Researcher: The target is major sperm protein from Meloidogyne: MESLSISPTIARCLSEGDHFYISIRNEGETRFAFKIKISNTAYYKVSENYGFVNPTSTKIIGILRLNGRPGNTKLCVCFATTQPNETQTPNSIIPQGSDGEFYKLIILKAVPHFEQNNALSNSVSDD

The starting binder is a nanobody, numbered sequentially along its chain: QVQLQESGGGLVQPGGSLRLSCAASGTGSNLNNVGWYRQAPGKERELVASIILGSWLYYAESVEGRFTISRDNVKNTLYLQMNSLKPEDTAMYYCRDVEANSWGQGTQVTVSS

Modeller: All structures and outcomes here are computed predictions, with no experimental check.

Researcher: Do the binder edits Ile52 to Thr and Leu53 to Tyr strengthen, weaken or preserve binding?

Modeller: They weaken it greatly, by this prediction. Ile52 rests against target His19 and Leu64, and Leu53 against target Tyr21 and Ile60 through Gly62. The variant has no reliable pose. Added polarity or bulk may suit this largely nonpolar patch poorly.

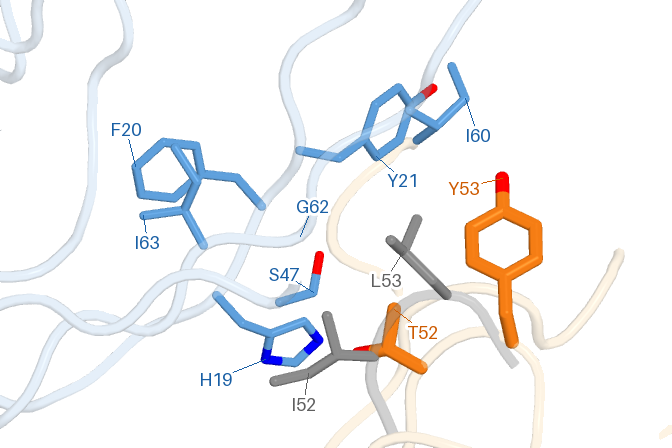
Binder Ile52 to Thr and Leu53 to Tyr are overlaid on the earlier pose near target His19, Tyr21 and Ile60, with old side chains gray, new ones orange and target residues blue. The close-ups each come from a single predicted structure, whose polar contacts are dashed; the description keeps to bonds found in a majority of the models.

Researcher: Is complex formation favoured or disfavoured by Tyr58 to Arg with Glu99 to Gly?

Modeller: Strongly disfavoured, as modelled. Tyr58 lies on target Leu64 and Leu66, and Glu99 on target Tyr21. No dependable pose emerges, perhaps because a charge arrives beside the leucines or because glycine has no side chain to offer.

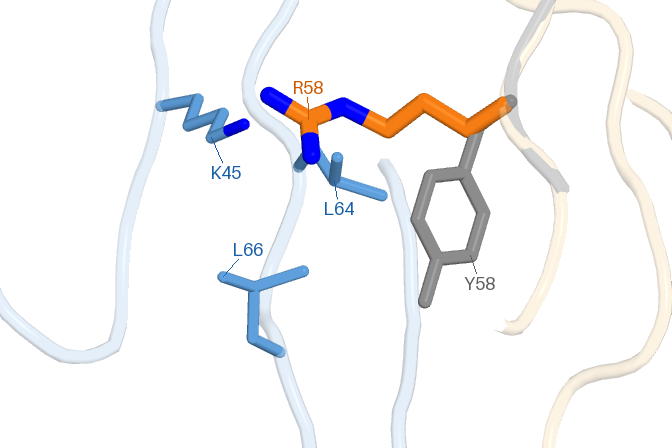
Binder Tyr58 to Arg is overlaid on the earlier pose near target Lys45, Leu64 and Leu66.

Researcher: Does Trp56 to Val with Glu99 to Tyr enhance binding?

Modeller: No, predicted binding falls sharply. Trp56 spans target Lys45, Val46, Ser47, Gly62 and Leu64, probably too much surface for valine. The variant cannot be placed confidently, and the change beside target Tyr21 may also matter.

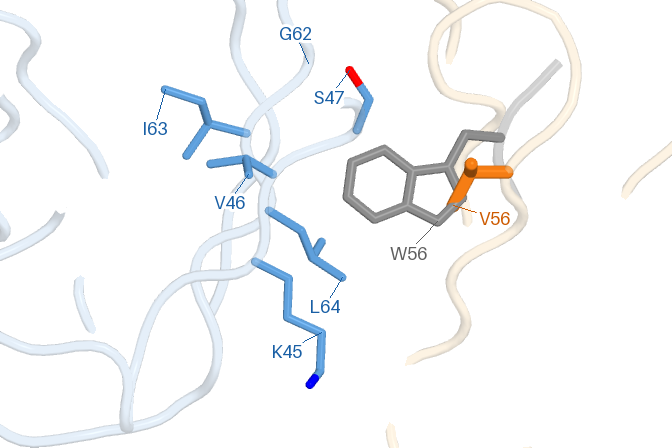
Binder Trp56 to Val is shown with target Val46, Ser47 and Leu64.

Researcher: What is your estimate for Leu53 to Phe with Tyr58 to Trp?

Modeller: Much weaker predicted binding. Both edits add bulk, beside target Tyr21 and Ile60 and over target Leu64 and Leu66 respectively. Crowding is plausible, but there is no trustworthy pose to show it.

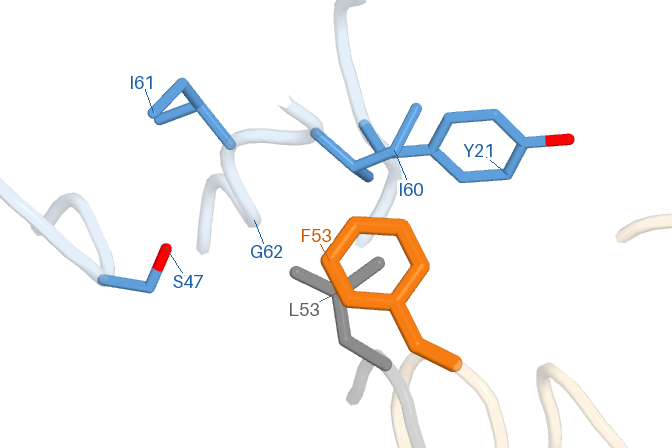
Binder Leu53 to Phe is shown with target Tyr21, Ser47 and Ile60.

Researcher: Is complex formation favoured by Leu53 to Phe with Tyr58 to Leu?

Modeller: It is heavily disfavoured in the prediction, again without a reliable pose. Phe53 is common to both steps, which makes it suspect, though losing the ring over target Leu64 and Leu66 could hurt too.

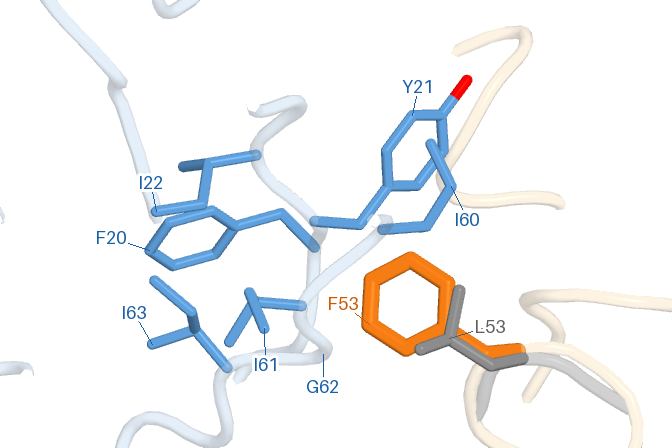
Binder Leu53 to Phe is overlaid on the earlier pose near target Tyr21, Ile60 and Gly62.

Researcher: Does Leu53 to Ile with Tyr58 to Phe enhance binding?

Modeller: Yes, it enhances predicted binding, and this variant replaces the start as the working design. Ile53 keeps the contacts with target Tyr21 and Ile60 through Gly62, and Phe58 those with target Leu64 and Leu66. Shedding a hydroxyl may suit the leucines, or isoleucine's branching may fit better; the contacts cannot tell these apart.

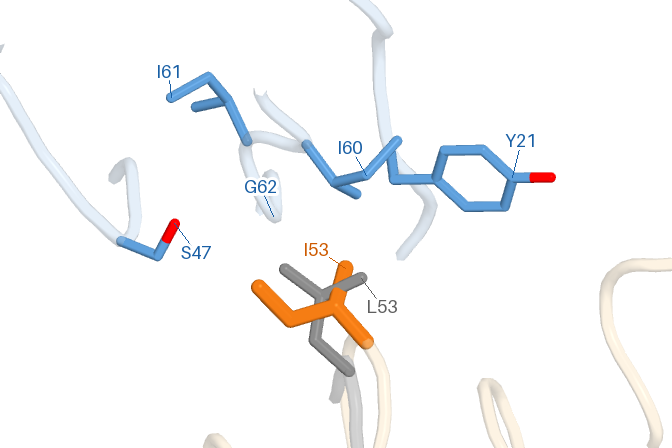
Binder Leu53 to Ile is shown with target Tyr21, Ile60 and Gly62.

Researcher: Do Ser55 to Thr and Glu99 to Met strengthen, weaken or preserve binding?

Modeller: They strengthen it, as computed, and both join the working design. Neither serine nor threonine at 55 touches the target steadily. Met99 meets target Tyr21 as glutamate does, and its uncharged, sulfur-containing chain plausibly suits the ring better. An indirect effect of Thr55 remains possible.

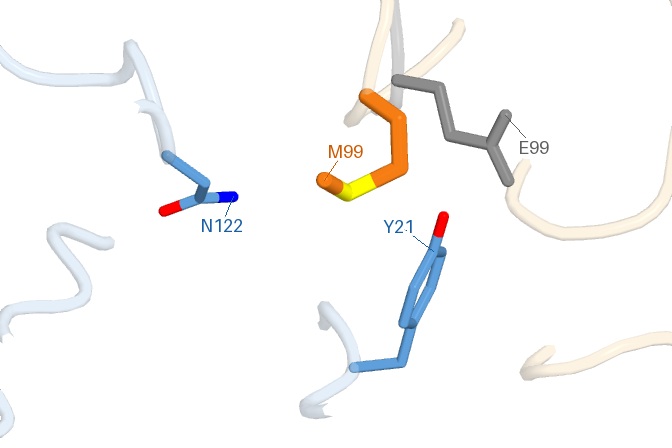
Binder Glu99 to Met is shown with target Tyr21 and Asn122.

Researcher: Is complex formation favoured or disfavoured by Ser50 to Thr with Ile53 to Pro?

Modeller: Strongly disfavoured, by prediction. Thr50 stays against target His19 and adds a hydrogen bond to it. Pro53 keeps target Tyr21 but loses Ile60 and Gly62, while binder Ile52 and Trp56 also leave that glycine. Proline's constrained backbone may distort the CDR2 loop.

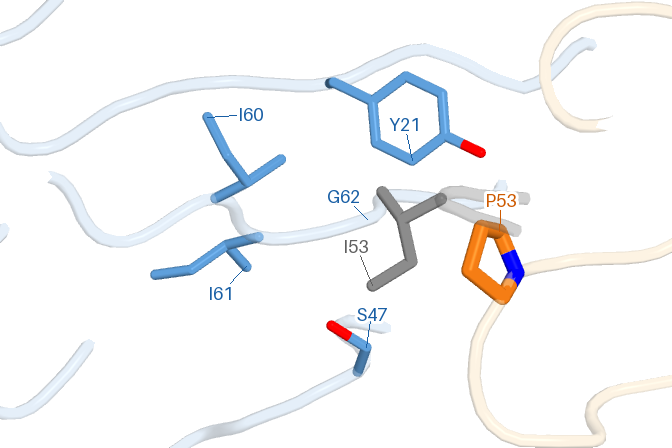
Binder Ile53 to Pro is shown with target Tyr21, Ile60 and Gly62.

Researcher: Does Ile53 to Leu with Met99 to Gln enhance binding?

Modeller: No, it reduces modelled binding. Leu53 holds target Ile60 but gives up Tyr21 and Gly62. Gln99 still meets target Tyr21, though with a polar amide. Either change could be responsible.

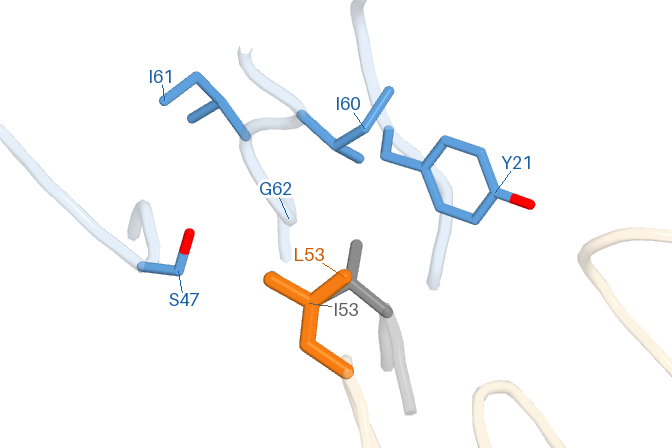
Binder Ile53 to Leu is shown with target Tyr21, Ile60 and Gly62.

Researcher: What is your estimate for Ser50 to Leu with Ile53 to Ser?

Modeller: Far weaker predicted binding, with no convincing pose. Leucine may crowd target His19 where the small Ser50 fits, while serine at 53 offers little nonpolar surface to target Tyr21 and Ile60.

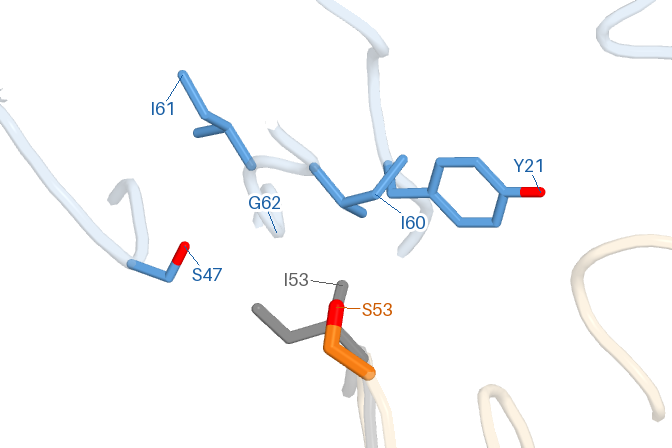
Binder Ile53 to Ser is overlaid on the earlier pose near target Tyr21, Ile60 and Gly62.

Researcher: Is complex formation favoured by Ser50 to Asn with Ile53 to Met?

Modeller: It is greatly disfavoured, as computed, and the new contacts are uncertain. Asparagine may be too large beside target His19, and unbranched methionine may fit target Tyr21 and Ile60 less snugly than isoleucine.

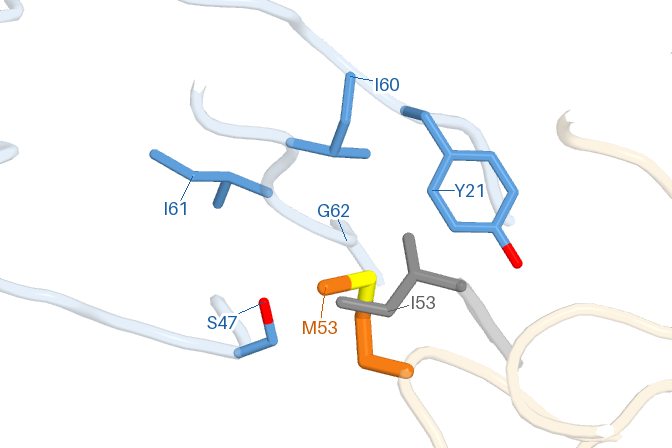
Binder Ile53 to Met is shown with target Tyr21, Ile60 and Gly62.

Researcher: Does Ile53 to Leu with Arg96 to Lys enhance binding?

Modeller: Yes, predicted binding improves, and the working design takes both edits. Leu53 again keeps only target Ile60. Arg96's salt bridge to target Asp18 disappears, with Lys96 just grazing Asp18 and His19. However, the pose shifts: binder Tyr37 gains packing against target Asp18 and a hydrogen bond to the His19 backbone, and binder Asn33 moves from target Tyr21 to His19. This new seating may outweigh the lost bridge.

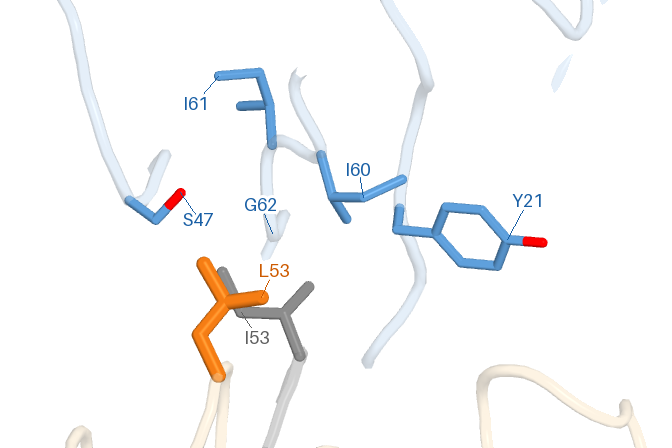
Binder Ile53 to Leu is shown with target Tyr21, Ser47 and Ile60.

Researcher: Do Val34 to Asn and Ile52 to Leu strengthen, weaken or preserve binding?

Modeller: They weaken it severely in the prediction, leaving no dependable pose. Val34 only brushes target His19, whereas Ile52 sits against target His19, Gly62 and Leu64. That site may need isoleucine's shape, or a polar residue at 34 may unsettle the nanobody itself.

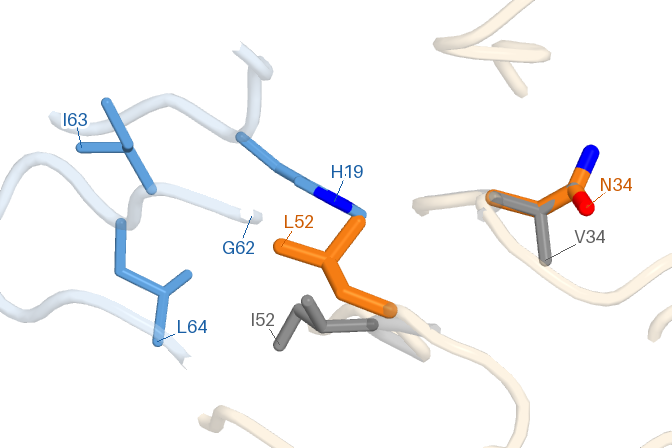
Binder Val34 to Asn and Ile52 to Leu are overlaid on the earlier pose near target His19, Gly62 and Leu64.

Researcher: Is complex formation favoured or disfavoured by Asn33 to Asp with Leu53 to Glu?

Modeller: Disfavoured, as modelled. Asp33 stays on target His19. Glu53 trades packing against target Ile60 for hydrogen bonds to target Ser47 and the Gly62 backbone. These may not repay the cost of stripping water from the new charges.

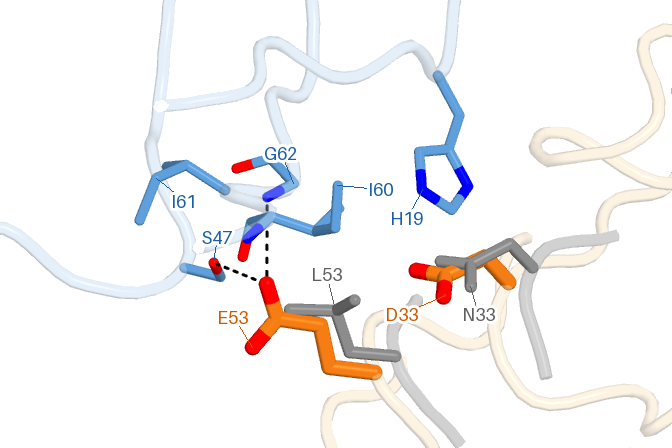
Binder Asn33 to Asp and Leu53 to Glu are shown with target His19, Ser47, Ile60 and Gly62.

Researcher: Does Val98 to Pro with Met99 to Ile enhance binding?

Modeller: No, computed binding drops. Pro98 keeps target His19 and swaps Phe20 for Tyr21, which position 99 still touches. Binder Tyr37 and Leu47 lose their hydrogen bonds to the target backbone at His19 and Gly17, suggesting that these CDR3 edits disturb how the framework sits.

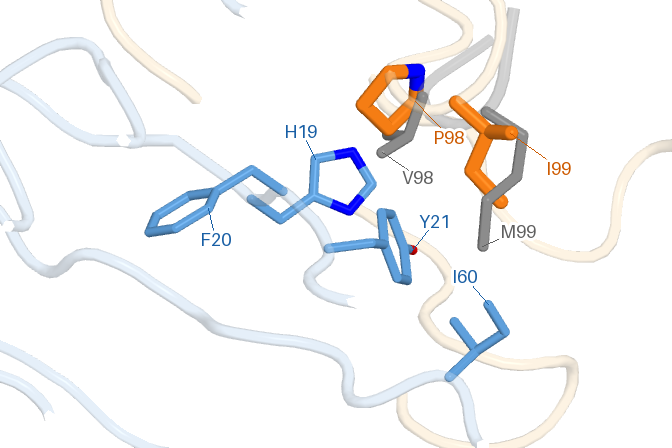
Binder Val98 to Pro and Met99 to Ile are shown with target His19, Phe20 and Tyr21.

Researcher: What is your estimate for Asn33 to Asp with Ile51 to Leu?

Modeller: Much weaker predicted binding. Asp33 leaves target His19 to hydrogen-bond with Tyr21, and binder Leu53 moves from target Ile60 to that same tyrosine. Position 51 hardly reaches target His19 either way. These contacts do not clearly explain so large a loss.

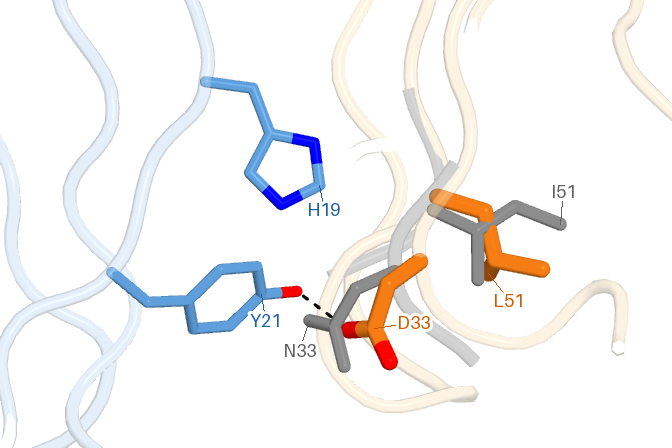
Binder Asn33 to Asp and Ile51 to Leu are shown with target His19 and Tyr21.

Researcher: Is complex formation favoured by Lys96 to Arg with Met99 to Glu?

Modeller: It is strongly disfavoured, by prediction. Arg96 regains the salt bridge to target Asp18, but Glu99 scarcely meets target Tyr21, and binder Ser50 loses its hydrogen bond to target His19. The bridge apparently cannot make up for losing that bond and methionine's packing.

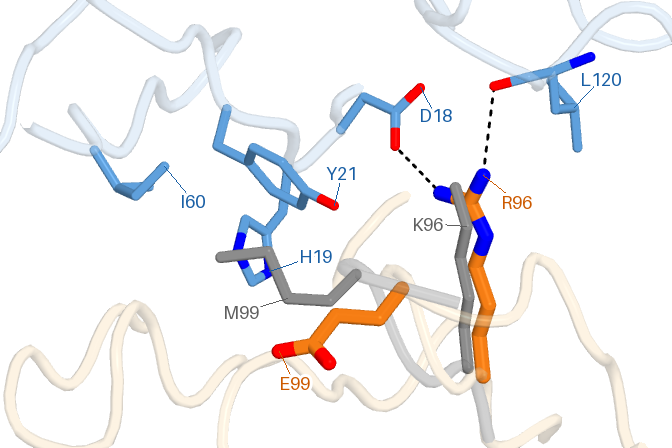
Binder Lys96 to Arg and Met99 to Glu are shown with target Asp18, His19 and Tyr21.

Researcher: Does Phe58 to Tyr with Met99 to Gln enhance binding?

Modeller: No, it reduces predicted binding. Tyr58 still covers target Leu64 and Leu66, and Gln99 target Tyr21, while binder Ser50 loses its hydrogen bond to target His19. Both edits add polarity where nonpolar side chains seem preferred.

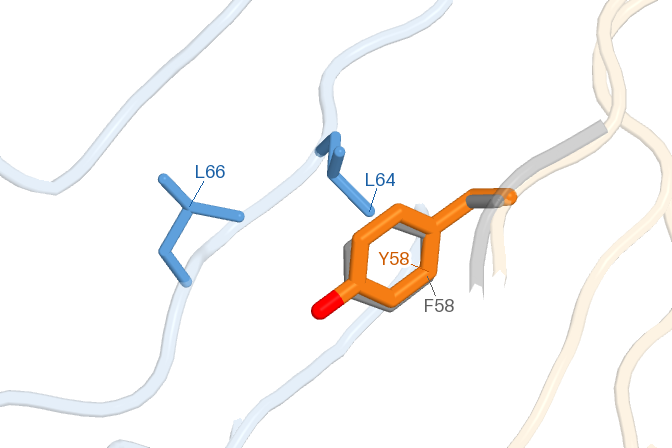
Binder Phe58 to Tyr is shown with target Leu64 and Leu66.

Researcher: Which design is best overall?

Modeller: The working design, which differs from the start by Ser55 to Thr, Tyr58 to Phe, Arg96 to Lys and Glu99 to Met. Its predicted binding is far better than the start's, with a confidently modelled interface. Its sequence is: QVQLQESGGGLVQPGGSLRLSCAASGTGSNLNNVGWYRQAPGKERELVASIILGTWLFYAESVEGRFTISRDNVKNTLYLQMNSLKPEDTAMYYCKDVMANSWGQGTQVTVSS

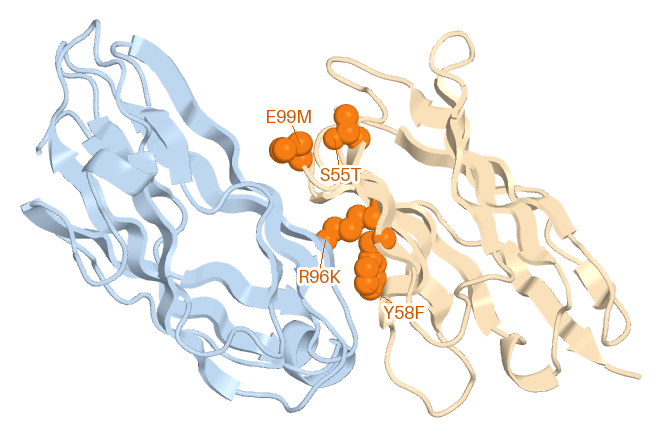
The whole complex is shown with the target pale blue, the binder pale orange and side chains that differ from the start as orange spheres.

Researcher: What does this target want from a binder?

Modeller: The predictions favour closely sized nonpolar side chains against its strands. In CDR2, that means Ile52 on target His19, Gly62 and Leu64, leucine or isoleucine at 53 on target Ile60, broad Trp56 across target Val46, Ser47 and Leu64, and Phe58 on target Leu64 and Leu66. In CDR3, it means Val98 on target His19 and Phe20, and flexible Met99 on target Tyr21.

They also favour a set of hydrogen bonds, from small Ser50 to target His19, Tyr37 to target Asp18 and the His19 backbone, the Leu47 backbone to target Gly17, and Glu44 to the target backbone at His113 and Phe114. The last three are framework positions that no step varies. A salt bridge from binder position 96 appears dispensable.

The predictions argue against aromatic, polar, proline or methionine residues at binder position 53, anything larger than serine at 50, aspartate at 33, and replacing Ile52, Trp56 or Met99. Because every step pairs its edits, each preference for a single position remains an inference.